The binder covers a surface of helices, strands and loops on a PAS domain-containing protein from Thalassobaculum sp., where charged side chains lie beside hydrophobic ones. All structures here are modelled, so every effect on binding is a prediction, not a measurement.

Target sequence: MLDSERWRISIRPLHDGVPAFPGFESIVDLWNRKRGGRLLPSRRDFELWDLGHWAGHVNFSIRTDRGPRFSLYGSENARLFGKDLTGQFLCDHIVDDYRSEIVSFFEELSRQIAVGHISGQSVMLDRQWLSVETLVLPLGDDHLIANRFMHVINAAIGPWMGTPRGWLADPH

Starting binder, an 84-residue minibinder and the first working design: MSERERELEELRREYMASLRVQIAALEARAEAAARGETDADPDDAEELAWILEDARKLLAVLQGPGGADERALREAQSVLRQFQ

Computed backbone of the complex, before any changes:
Amino acid sequence: MLDSERWRISIRPLHDGVPAFPGFESIVDLWNRKRGGRLLPSRRDFELWDLGHWAGHVNFSIRTDRGPRFSLYGSENARLFGKDLTGQFLCDHIVDDYRSEIVSFFEELSRQIAVGHISGQSVMLDRQWLSVETLVLPLGDDHLIANRFMHVINAAIGPWMGTPRGWLADPH
Amino acid sequence: MSERERELEELRREYMASLRVQIAALEARAEAAARGETDADPDDAEELAWILEDARKLLAVLQGPGGADERALREAQSVLRQFQ
Repeated sequence: MLDSERWRISIRPLHDGVPAFPGFESIVDLWNRKRGGRLLPSRRDFELWDLGHWAGHVNFSIRTDRGPRFSLYGSENARLFGKDLTGQFLCDHIVDDYRSEIVSFFEELSRQIAVGHISGQSVMLDRQWLSVETLVLPLGDDHLIANRFMHVINAAIGPWMGTPRGWLADPH
Repeated sequence: MSERERELEELRREYMASLRVQIAALEARAEAAARGETDADPDDAEELAWILEDARKLLAVLQGPGGADERALREAQSVLRQFQ
């Protein structure tokens, strides 16, 4: 496990119910509506205009044995992280020391059929000065196996709010 | 024509022009993938096809009757924000 003062990871299996994460209510609600009575929505259940004000803050990815590969990278995320990563593997852009934990995180989301949440200081190469909150929602082409992910990112310039005043807000 | 209707028509034209740029860029990406210039697999090609379909469908909506409707313009804004 990475340094808990730098970031936190939450994995919430769907069999425990649809989780709530403050600040992500509308995107979780959209995801839940799209899946309907099925375990998972598919990527095709989303049209780009569905994203509303989250547009630009959403990436889509495909699960691979090398971790997620982005199929669509949001423009706001590209601006903040310095490059449009469409077509690239997430883990190629992770600081080496954290790469295995990130791979394990996505594997657990698929294995458990779970929603993931990461908050803290970014471990992306050349962007460690960003603080990030990332919600990862599983998608399944067959509505059962999580073979894609929807990444919803809330990022800001500056340190993760671990300072006494700034980080006392509940990130989860 | 009212001031608001003129404003919506101007947005319609702006969004159509922007969508054409994005569609051209997406078409270039799809062609590069078809030539094997990326680590492409069938899932990547499908994603590009779905994204292109959405963008083209929306451009057609903006070109047709009701293309200056506020709903059509909000949908176009959302799609363009994903790329801009």

Residues belong to the binder unless marked as the target's.

## Variant 1

Do glutamate in place of Asp44, asparagine in place of Ser78 and valine in place of Gln84 strengthen, weaken or preserve binding?

Result: They weaken it greatly, by this estimate. The longer Glu44 gives up a salt bridge with target Arg69 to rest against target Thr86 and Gly87. Positions 78 and 84 lose hydrogen bonds to target Gly52 and Ser75, respectively.

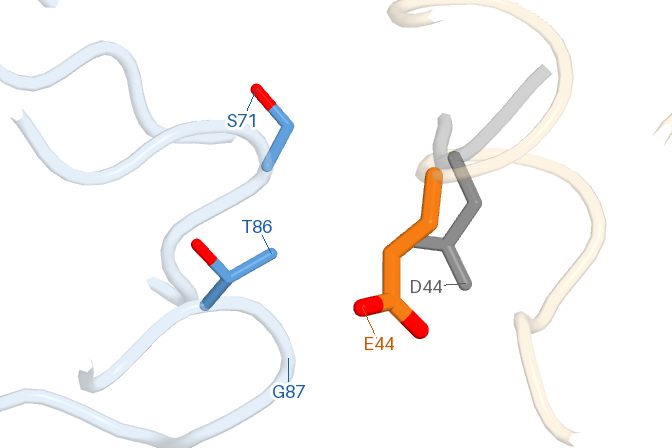
Glutamate in place of Asp44, with the old binder laid onto the new pose, shows the old side chain in gray, the new in orange and target Ser71, Thr86 and Gly87 in blue. The close-ups each come from a single predicted structure, whose polar contacts are dashed; some don't hold up in repeat predictions, and the text doesn't count them.

## Variant 2

Would aspartate in place of Glu47 and leucine in place of Gln84 compromise the binder's hold?

Result: Yes, severely, the prediction says. Asp47 keeps the bonds to target Arg43 and Ser71, while Leu84 loses the hydrogen bond to target Ser75. These modest changes hardly explain the drop.

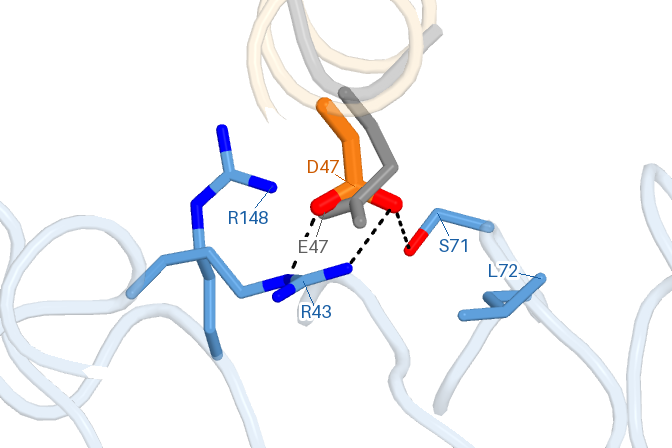
Aspartate in place of Glu47, with target Arg43, Ser71 and Arg148.

## Variant 3

Would aspartate in place of Glu47, lysine in place of Glu75 and methionine in place of Gln82 improve the working design?

Result: No, a predicted setback. Asp47 keeps its partners, and Lys75 still lies against target Trp49. Met82 trades hydrogen bonds to the backbone of target Gly56 and Val58 for contact with target Leu48 and Ala55. No single cause stands out.

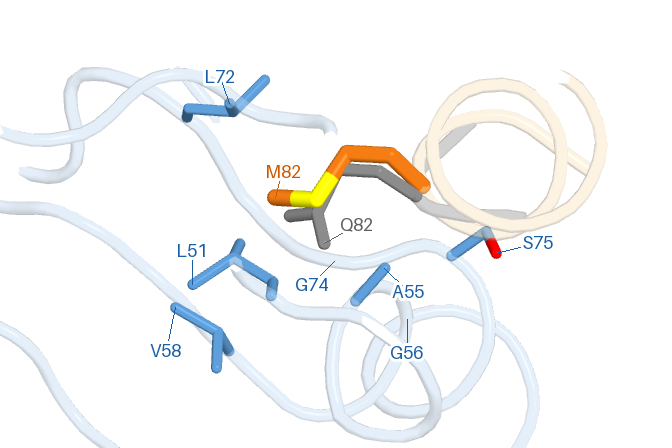
Methionine in place of Gln82, with target Ala55, Gly56, Val58 and Leu72.

## Variant 4

Are aspartate in place of Glu47, valine in place of Ser78 and methionine in place of Gln82 favourable for binding?

Result: About neutral, as modelled, so the working design stays. Val78 exchanges its hydrogen bond to target Gly52 for packing there and on target Trp49. Met82 meets target Ala55 and Leu72, and Asp47 adds a salt bridge with target Arg148. Lost hydrogen bonds may offset these gains.

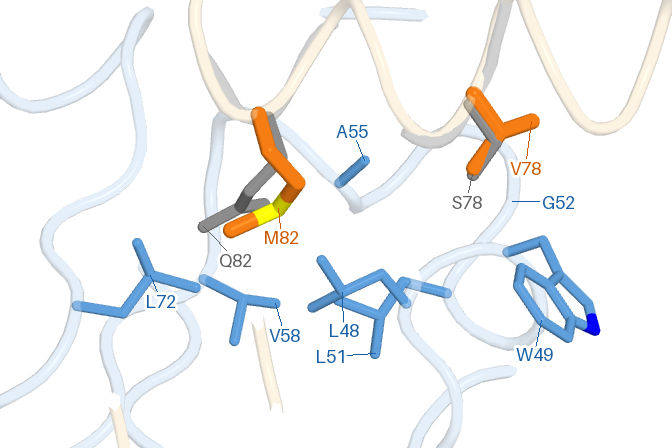
Valine in place of Ser78 and methionine in place of Gln82, with target Trp49, Gly52 and Ala55.

## Variant 5

True or false: valine in place of Ser78 and methionine in place of Gln82 would outperform the working design.

Result: True, as predicted, and both are carried forward. Val78 again covers target Trp49 and Gly52, while Met82 nestles among target Leu48, Leu51, Ala55 and Leu72. This greasy patch seems to suit nonpolar side chains. Variant 4 differs only by Asp47, which apparently costs something in this setting.

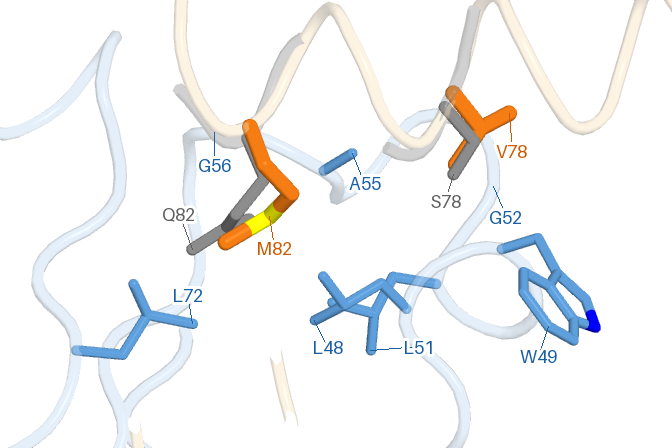
Valine in place of Ser78 and methionine in place of Gln82, with target Leu48, Trp49, Leu51 and Leu72.

## Variant 6

What is the estimated effect of tyrosine in place of Asp41 and proline in place of Val78?

Result: Much weaker predicted binding. Tyr41 touches target Phe89 but cannot keep the salt bridge with target Arg69. Pro78 loses target Trp49 and, lacking a backbone NH, may disturb the binder's third helix.

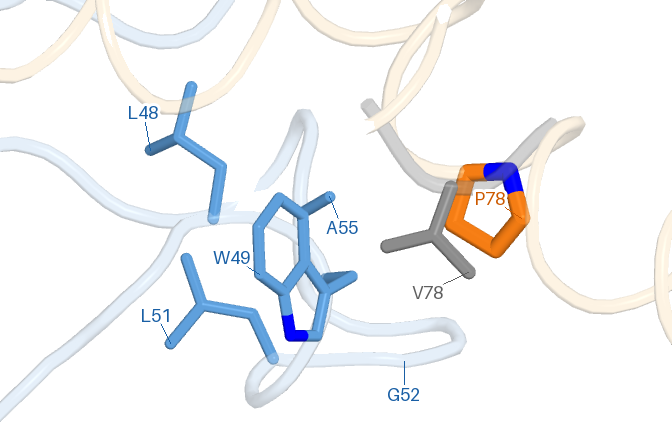
Proline in place of Val78, with target Trp49 and Gly52.

## Variant 7

Would isoleucine in place of Met16, aspartate in place of Glu47 and lysine in place of Glu75 loosen the hold?

Result: Unlikely; the predicted hold stays about the same, and none is kept. Position 16 has no lasting target contact either way, and Lys75 remains on target Trp49. Asp47 gains target Arg148, but Trp50 loses it.

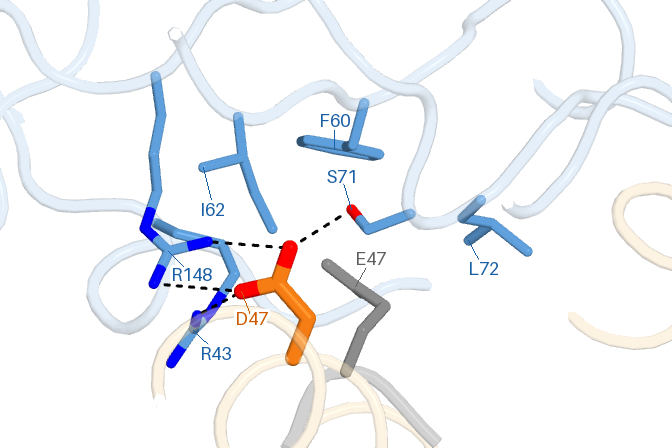
Aspartate in place of Glu47, with target Arg43, Ser71 and Arg148.

## Variant 8

Would switching to aspartate in place of Glu47, asparagine in place of Asp54 and lysine in place of Glu75 improve binding?

Result: Yes, a predicted improvement, and all three join the working design. Asn54 keeps the hydrogen bond to target Leu48's backbone while removing a negative charge beside target Glu47. Binder Asp47 bridges target Arg43 and Arg148, and Lys75 stays on target Trp49. Relieved repulsion plausibly helps, though variant 7 also differs at position 16, so Asn54 is not isolated.

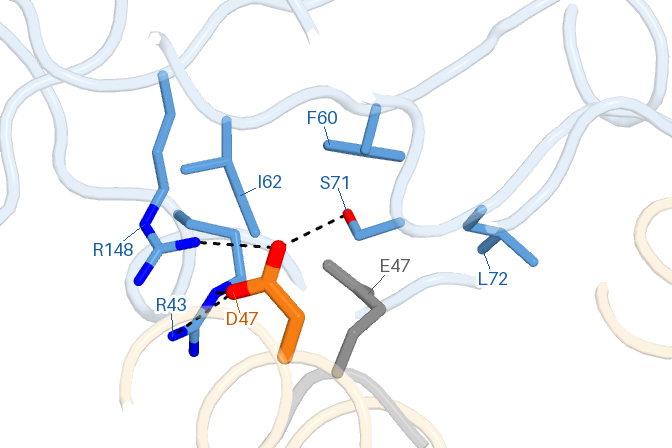
Aspartate in place of Glu47, with target Arg43, Ile62 and Arg148.

## Variant 9

Could you say whether serine in place of Asn54 and leucine in place of Arg81 favour binding?

Result: No, they are computed to be very unfavourable. Ser54, perhaps too short, loses the hydrogen bond to target Leu48. Leu81 keeps a backbone bond to target Ser75 but leaves target Ala55.

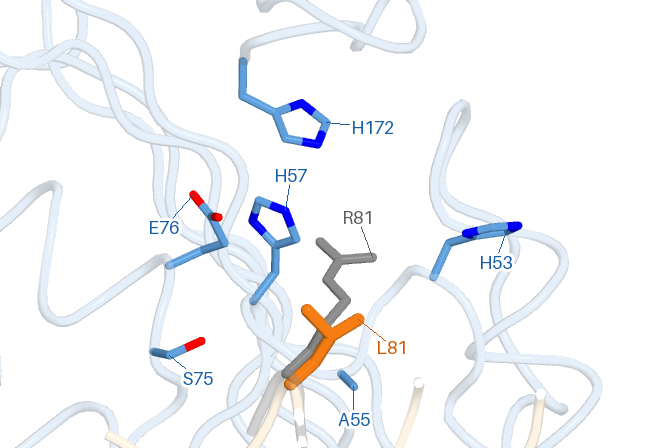
Leucine in place of Arg81, with target Ala55 and Ser75.

## Variant 10

True or false: lysine in place of Val79 and tyrosine in place of Arg81 would beat the working design.

Result: False, they are predicted to do far worse. The model finds no reliable binding arrangement, so new contacts are unknown. Val79 sits against target Leu48 and Trp49, where a charge may fit poorly; Arg81 rests on target Ala55.

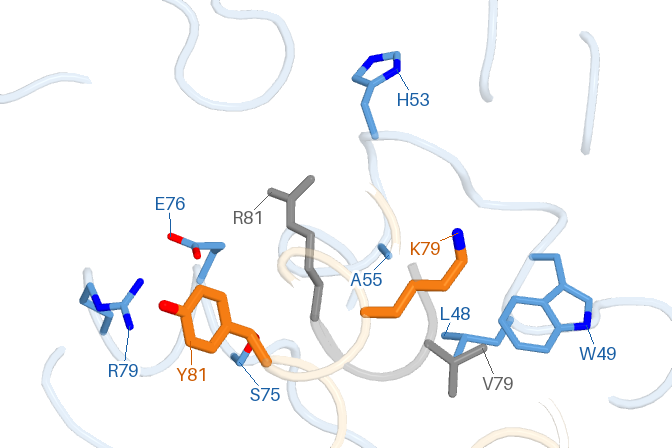
Lysine in place of Val79 and tyrosine in place of Arg81, with target Leu48, Trp49 and Ala55.

## Variant 11

Is binding stronger, weaker or unchanged with aspartate in place of Trp50 and serine in place of Arg81?

Result: Far weaker, by this estimate. Asp50 forms salt bridges with target Arg43 and Arg44 but abandons target Phe46, Leu48 and Phe60. Ser81 loses target Ala55. Charge pairing probably cannot replace the broad tryptophan ring, though either edit could be responsible.

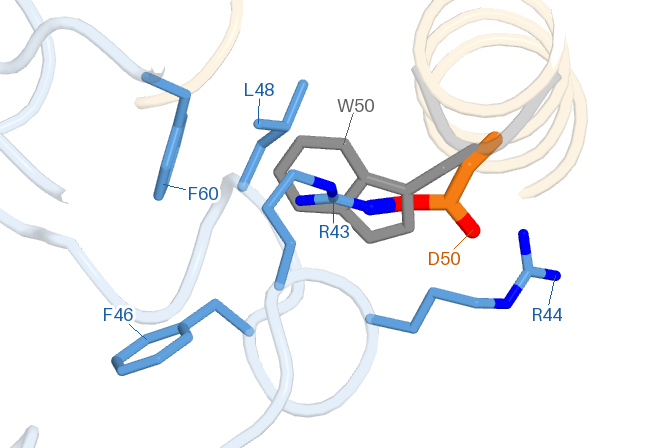
Aspartate in place of Trp50, with target Arg43, Arg44, Phe46 and Phe60.

## Variant 12

Would threonine in place of Ser2, alanine in place of Leu58 and leucine in place of Gln84 compromise the hold?

Result: Unlikely; the modelled hold tightens, and all three are kept. Position 2 stays off the interface, and position 58 still only grazes target Trp49. Leu84, replacing a residue that merely brushes target Ser75, packs against target Trp167 and makes a backbone hydrogen bond to target Arg79. Leu11 and Tyr15 also reach target Leu168. Leu84 appears in variant 2 as well, so context seems to matter.

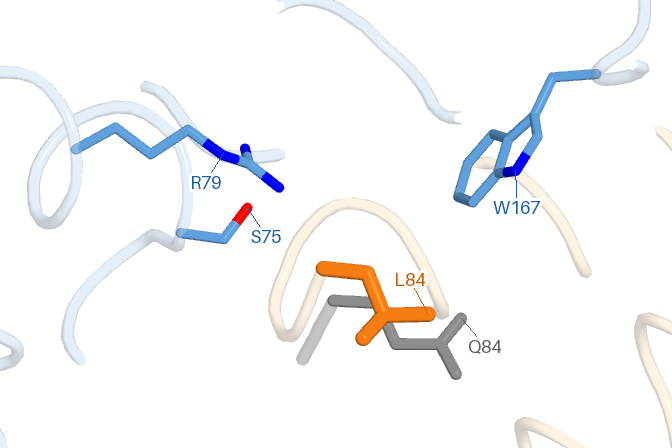
Leucine in place of Gln84, with target Ser75, Arg79 and Trp167.

## Variant 13

Would tyrosine in place of Asp47, valine in place of Ile51 and tryptophan in place of Leu73 be an improvement?

Result: No, a large predicted setback. Uncharged Tyr47 retains target Ser71 but forfeits the salt bridges with target Arg43 and Arg148. The smaller Val51 scarcely reaches target Leu72, and Trp73 loses target Leu168.

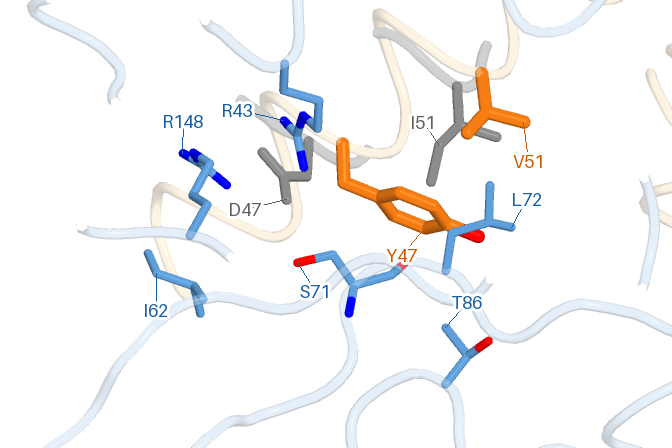
Tyrosine in place of Asp47 and valine in place of Ile51, with target Arg43, Leu72 and Arg148.

## Variant 14

Are tyrosine in place of Asp47, tyrosine in place of Trp50 and isoleucine in place of Lys75 favourable changes?

Result: No, strongly unfavourable in the prediction. No dependable pose emerges. Removing both the acid between the target's arginines and the tryptophan on its aromatic patch may be too much, but Ile75 could also contribute.

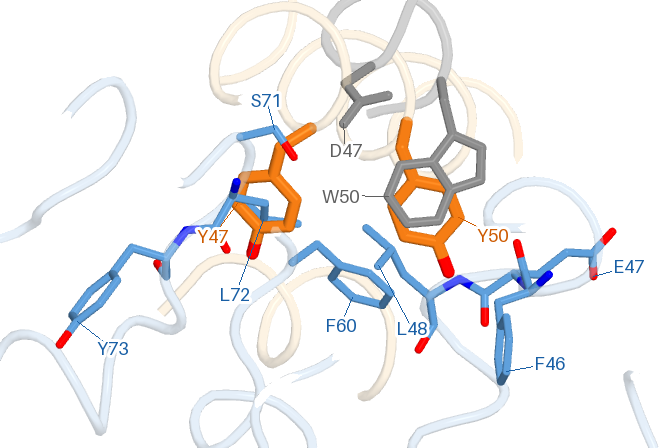
Tyrosines in place of Asp47 and Trp50, laid onto the earlier design's pose, with target Phe46, Phe60 and Ser71.

## Variant 15

True or false: phenylalanine in place of Leu11, phenylalanine in place of Val78 and isoleucine in place of Met82 would outperform the working design.

Result: False, they are expected to underperform. Phe11 loses target Gly166 and Leu168, Phe78 loses target Leu51, and branched Ile82 misses target Leu48 and Leu51. All remain hydrophobic, which suggests that shape matters too.

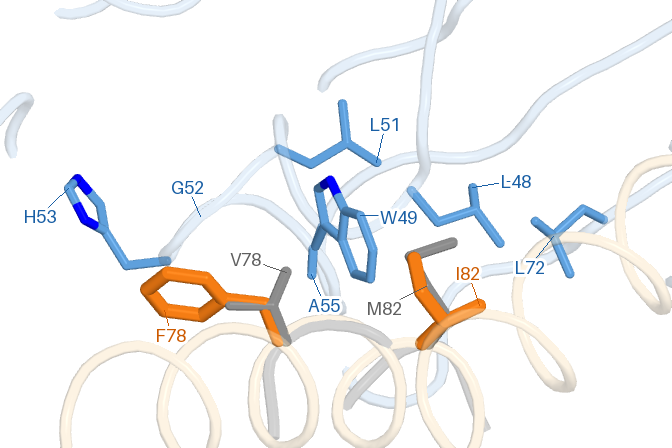
Phenylalanine in place of Val78 and isoleucine in place of Met82, with target Leu48, Trp49 and Leu51.

## What this target wants

Variant 12 is the best overall, with a confidently modelled interface and far better predicted binding than the start.

Final sequence: MTERERELEELRREYMASLRVQIAALEARAEAAARGETDADPDDAEDLAWILENARKALAVLQGPGGADERALRKAQVVLRMFL

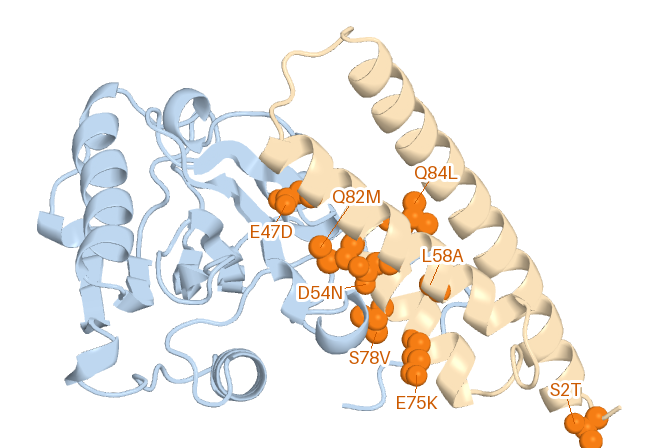
The final complex shows the target in pale blue, the binder in pale orange and side chains that differ from the start as orange spheres.

The predictions favor acids at binder positions 41, 44 and 47, facing target Arg69, Arg43 and Arg148. They favor tryptophan at 50 against target Phe46 and Phe60, and a neutral hydrogen-bonding Asn54 near target Glu47. Ile51, Val78, Val79 and Met82 supply fitted hydrophobic packing across target Leu48, Trp49, Leu51 and Leu72, with Arg81 on target Ala55. Leucines at 11, 73 and 84 meet the target loop bearing Trp167 and Leu168.

Since edits come in groups, the cautions are inferences: avoid aromatics at 41 and 47, lengthening Asp44, proline at 78, charge at 79, and replacing Trp50 or Arg81.